# Designing a minibinder for pseudouridine-5' phosphatase

The target is a pseudouridine-5' phosphatase from Lachnospiraceae, or possibly one domain of it. Its binding site spans several helices and neighboring loops. The 74-residue binder meets it with two helices and an acidic tail. All structures and effects here are computed, and none is measured.

Target sequence: MIKGAIFDMDGLMFDTERLAKQGWLSAAKQLNYPITEEMIDHIRGTNVAYSKKLFLTTYGEKVDYDLARKVRTDYVNEWIEEHGVPIKKGLKELLSYLKEKEIPCAVATSTHRELATKYLKMAGVFDYFTEVVFGDEVSKGKPDPEIFLTAASKLGVSCKDCIILEDSPHGIKAGFAAGAKVIGIEDLTPLAKESLEMTTWVCESLDQVIEKIK

Starting binder: QEKYVPTREELLELFTLAYDALAKMNPDEGPPTLEEVGKSFAARLEVYLEYKNAQLAGDDDALGRESSDDDDQQ

Co-folded model of the target and the binder:
Amino acid sequence: MIKGAIFDMDGLMFDTERLAKQGWLSAAKQLNYPITEEMIDHIRGTNVAYSKKLFLTTYGEKVDYDLARKVRTDYVNEWIEEHGVPIKKGLKELLSYLKEKEIPCAVATSTHRELATKYLKMAGVFDYFTEVVFGDEVSKGKPDPEIFLTAASKLGVSCKDCIILEDSPHGIKAGFAAGAKVIGIEDLTPLAKESLEMTTWVCESLDQVIEKIK
Amino acid sequence: QEKYVPTREELLELFTLAYDALAKMNPDEGPPTLEEVGKSFAARLEVYLEYKNAQLAGDDDALGRESSDDDDQQ
């Protein structure tokens, strides 16, 4: 019996990685930079420090990484201001199902409180979640299980009785280490074999989770 | 301390990225030479291994995902 559901946010609930790719493509076009789609796909899900070093190694002075990233970020922000935060397929269906089954839901996000709350409210899903654990509330980030253990504790349940919904290798590893049933949602980058071995189920969209947990 | 070992697929990806980037940056020079690609691949591999080893040691900033808007003050 599932007693709680814990959701990652970025890339899992919101289609922000696709939007960020469009932002990078827009930056490359606007600045006439030779940034390839393959480079954009490669850096997705990595950290800024690595991406910046890789751009410097690859492009040297032909690309100003900080300028390109600013144009990318401005594109994303303008898009979200105009259209709202893009919601991943099946999110509201899954949340409605969990609410009907009286399974409490939490968010566990590396995103800070202000931005995460803004996005959850923009999407109209904030009230589905009993608890939100923000990145600044934990001492260790994913792949450490702390954020998920904290979320389960706030819900008043054991992580072993929870499902954890994730799209990233670090998040899947964190959920596995927390002892939960990890559901991997594949997005722009397929999950590697190591990540697949740590998941209980893999779905292409959040609504597909309903059939796995019935 | 554990050291990251890349897969054959990761090495091929880094090599392909080196080739594609050189070709796009210099479209009028014909295909990049083996020496150019090899130097670019080696440099990228060094950066990649530094990143992956930092992840293994717990040193990477999980809050700073490339696609995230949280890192706005750089």

Each variant is compared with the parent sequence, the best design so far. Mutation positions always refer to the binder.

## The tail and the helical face

Problem: What follows from G to A at position 64 with R to W at position 65? G64 forms a backbone hydrogen bond with target V48, while R65 only grazes the target.

Solution: The variant is predicted to bind far worse, with no reliable placement. Losing glycine's flexibility or adding tryptophan's bulk may disrupt the tail.

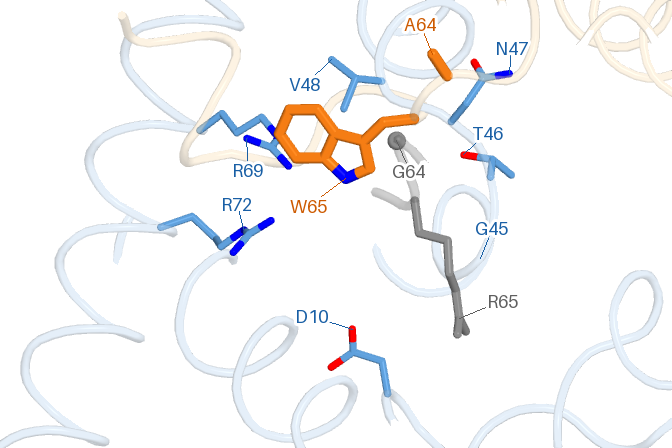
Positions 64 (G to A) and 65 (R to W) near target T46, V48 and R69, with old side chains gray, new ones orange and target residues blue. The close-ups each come from a single predicted structure, whose polar contacts are dashed; a bond that most other predictions lack is treated as absent in the text.

Problem: How does Y to V at position 51 fare with D to Y at position 69? Y51 lies against target T46, N47 and Y50. D69 forms a salt bridge with target R72 and hydrogen-bonds to Y119.

Solution: The pair underperforms badly in silico, leaving the complex uncertain. Lost aromatic packing or a crowded tail could be responsible.

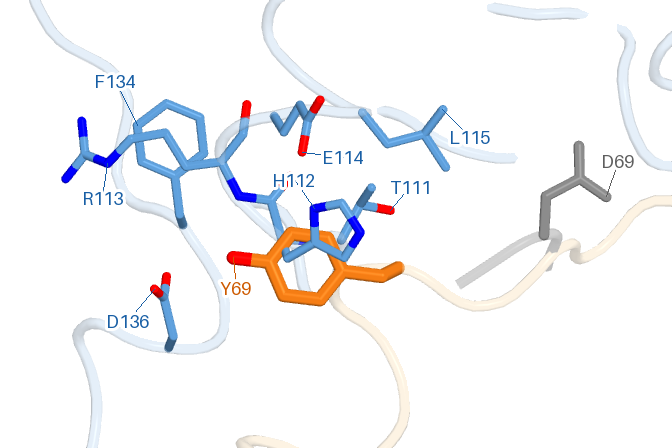
D to Y at position 69, with target T111, H112 and L115.

Problem: What about R to L at position 65 alone, where arginine brushes target D10, G45, T46, V48 and R69?

Solution: Predicted binding is essentially unchanged. The binder shifts and leucine finds no lasting partner, so arginine seems dispensable in this parent sequence.

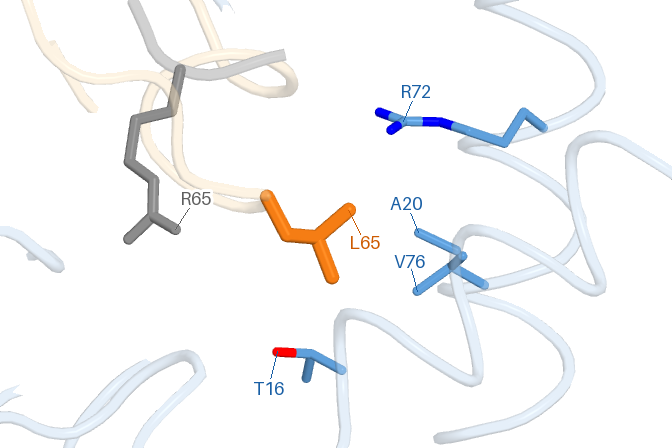
R to L at position 65, with target T16, A20 and R72.

Problem: L17 rests on target E38 and H42, and Y48 on target H42 and Y50. What do L to I at position 17 and Y to R at position 48 do?

Solution: They are predicted to diminish binding sharply, and no dependable pose emerges. Either may spoil the packing around target H42.

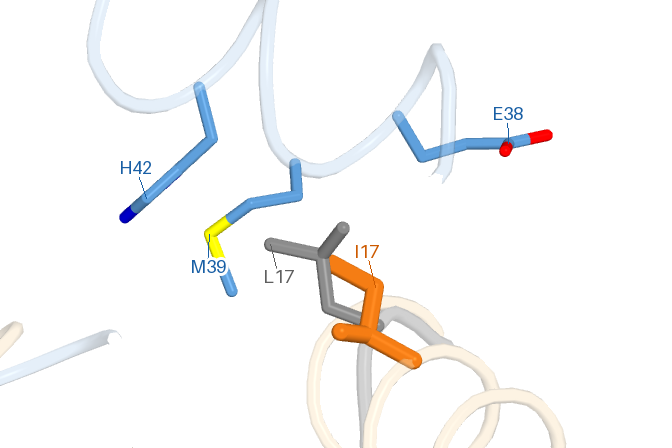
L to I at position 17, with target E38, M39 and H42.

Problem: D71 lightly touches target R69. Does D to Q at position 71 matter?

Solution: It makes little difference in silico. Glutamine settles against target H112, but binder D69 loses its salt bridge to target R72, perhaps an even trade.

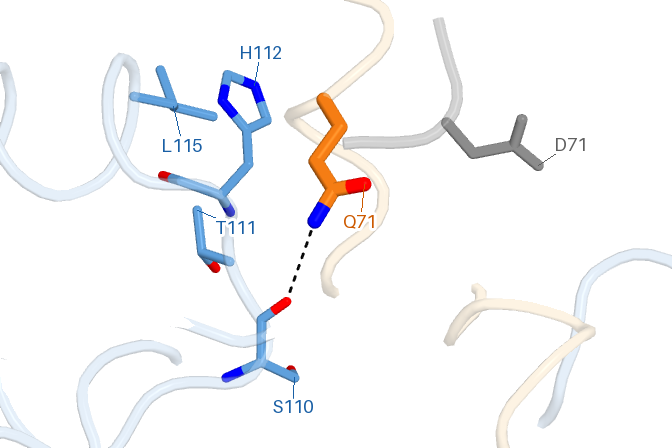
D to Q at position 71, with target T111, H112 and L115.

Problem: What happens with L to M at position 17 and E to I at position 66? L17 contacts target E38 and H42. E66 touches target W24 and I43, hydrogen-bonds to W24, and uses its backbone to bond with T46, R69 and R72.

Solution: The variant is predicted to bind much more weakly and cannot be placed with confidence. Isoleucine lacks glutamate's side-chain hydrogen bonding, though methionine may share the blame.

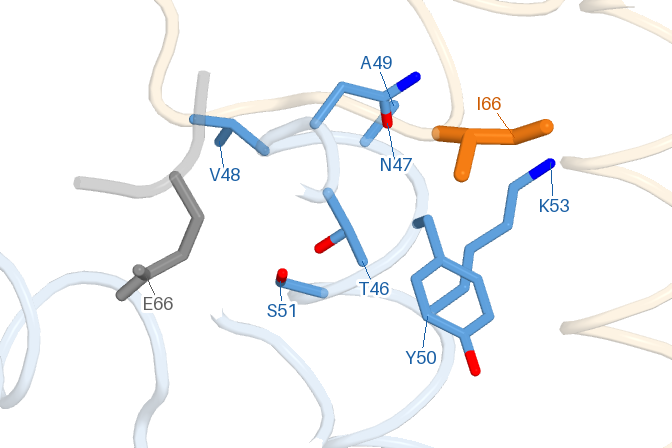
E to I at position 66, with target T46, N47 and V48.

Problem: L63 has no persistent target partner. What does L to A at position 63 do?

Solution: Modelled binding stays level. The pose moves and alanine skims target V48 and A49, suggesting that leucine contributes little at this stage.

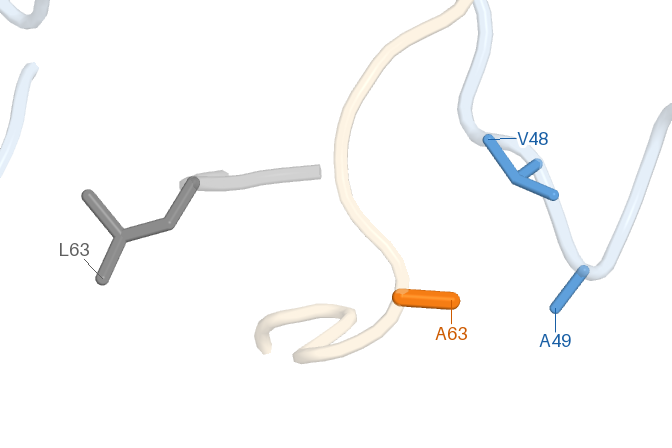
L to A at position 63, with target V48 and A49.

Problem: Y51 lies on target T46, N47 and Y50, while S67 grazes target E17, A20 and R72. How do Y to T at position 51 and S to H at position 67 fare?

Solution: This variant is predicted to bind far worse, without a trustworthy pose. Both variants that shrink Y51 fare poorly, hinting that its ring matters, although neither isolates it.

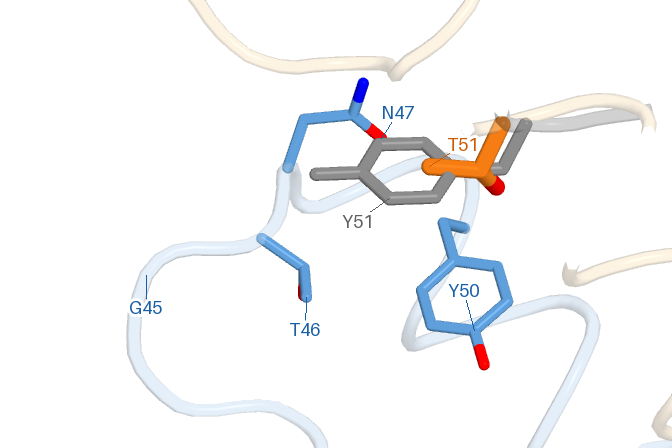
Y to T at position 51, with target T46, N47 and Y50.

## The first helix and the target's E38

Problem: D20 sits near target E38, another negative charge. What is the effect of D to Y at position 20?

Solution: The mutation is predicted to boost binding and joins the parent sequence. Tyrosine lies against target E38, probably replacing repulsion with useful packing. Binder D69 also gains a hydrogen bond to target T73.

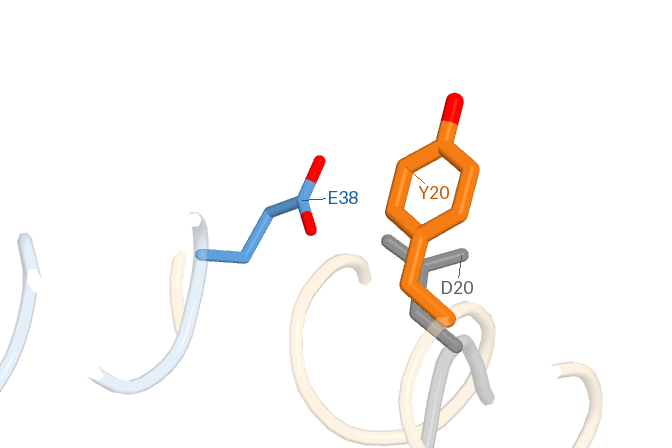
D to Y at position 20, with target E38.

## The second helix and the tail

Problem: S68 now makes only glancing contact with target D10, R69 and T111. What does S to G at position 68 change?

Solution: Predicted binding holds steady. The binder repositions, glycine has no stable partner, and binder D69 loses its bonds to target R72 and T73. The contacts do not explain why this costs so little.

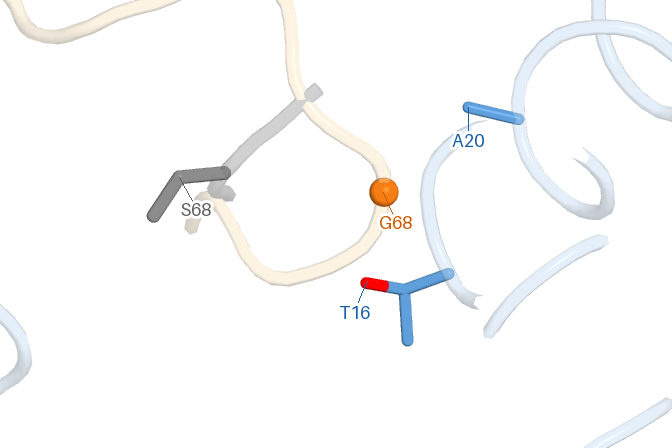
S to G at position 68, with target T16 and A20.

Problem: A43 just reaches target T57, and A62 just reaches target K142. What do A to P at position 43 and A to D at position 62 bring?

Solution: The pair outperforms the parent sequence in silico, and both are kept. Proline nestles against target T57, while D62 lies along target K142 and hydrogen-bonds to its backbone. Binder L63 now meets target S110, although binder M25 loses contact with target T58 and K62. Either mutation could drive the gain.

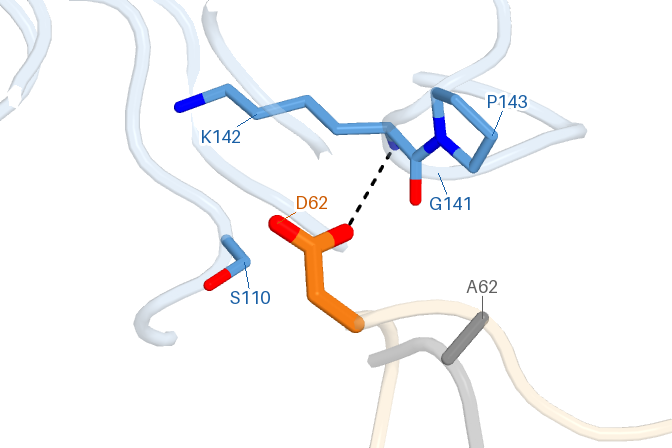
A to D at position 62, with target G141, K142 and P143.

Problem: D71 now forms a salt bridge with target R72 and touches T73. How does D to G at position 71 perform?

Solution: The variant ties with the parent sequence in silico. Glycine merely brushes target L115, so that salt bridge appears expendable.

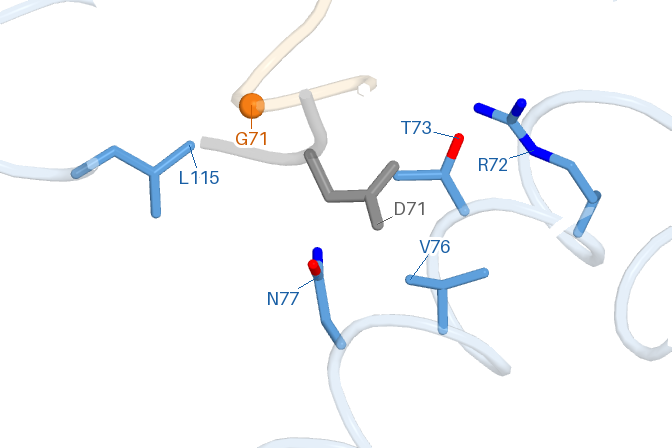
D to G at position 71, with target R72, T73 and L115.

Problem: R44 rests on target L54 and T58, hydrogen-bonding to the latter, while S67 skims target R69 and R72. What comes of R to I at position 44 with S to D at position 67?

Solution: The variant is predicted to bind more tightly and becomes the parent sequence. Isoleucine keeps both packing partners and binder V47 also reaches target L54, plausibly making a snugger hydrophobic patch. D67's backbone bonds to target R72, though its charge lies near target E17. The two contributions cannot be separated.

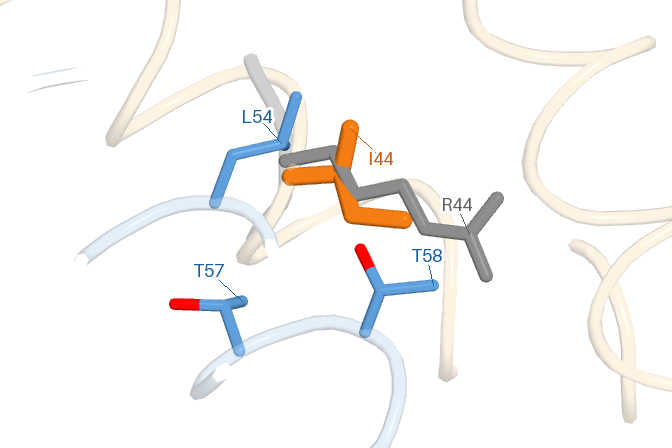
R to I at position 44, with target L54, T57 and T58.

Problem: D69 pairs with target R72, touches V76 and hydrogen-bonds to Y119. What does D to S at position 69 do?

Solution: Computed binding hardly changes. Serine hydrogen-bonds to target D10 and lies against Y119, perhaps offsetting the lost salt bridge. Aspartate stays in the parent sequence.

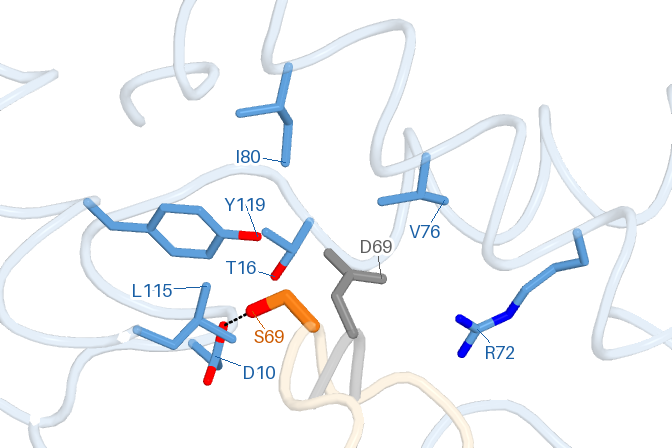
D to S at position 69, with target D10, R72 and Y119.

Problem: I44 sits on target L54 and T58, and R65 now forms a salt bridge with target E17. How do I to D at position 44 and R to H at position 65 fare?

Solution: They are predicted to diminish binding greatly, leaving the pose unresolved. A carboxylate probably suits the hydrophobic patch poorly, and histidine may lose the salt bridge.

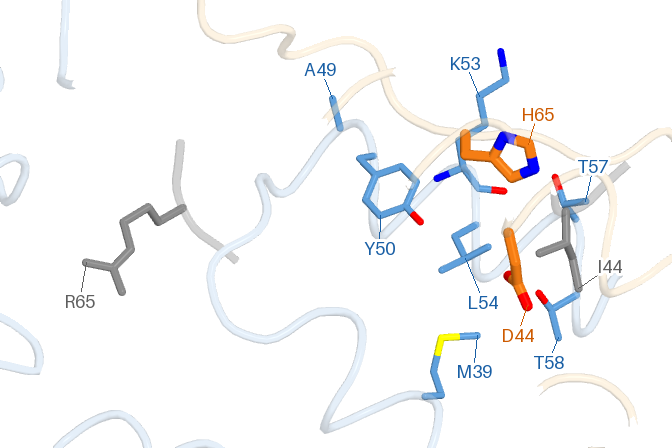
I to D at position 44 and R to H at position 65, with target K53, L54 and T58.

## The whole interface

The best design carries Y20, P43, I44, D62 and D67. It is predicted to bind far better than the starting binder, with a confidently modelled interface.

Final binder: QEKYVPTREELLELFTLAYYALAKMNPDEGPPTLEEVGKSFAPILEVYLEYKNAQLAGDDDDLGREDSDDDDQQ

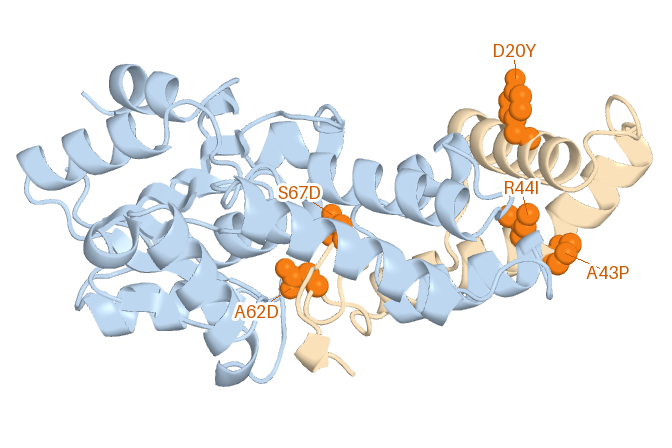
The final complex, with the target pale blue, the binder pale orange and the changed side chains as orange spheres.

The predictions favor an uncharged packing residue at binder position 20, beside target E38, and nonpolar side chains at 43, 44 and 47, against target L54, T57 and T58. They also favor keeping L17 and the aromatic Y48 and Y51 around target H42 and Y50. In the tail, D62, G64 and E66 supply hydrogen bonds to target K142, V48 and W24, respectively. Positions 63, 68, 69 and 71 each tolerate a smaller residue.

The models argue against negative charge at position 20. More tentatively, since the evidence comes from paired mutations, they disfavor an acid at 44, small residues at 51, replacing G64 or Y48, and a hydrophobic residue at 66.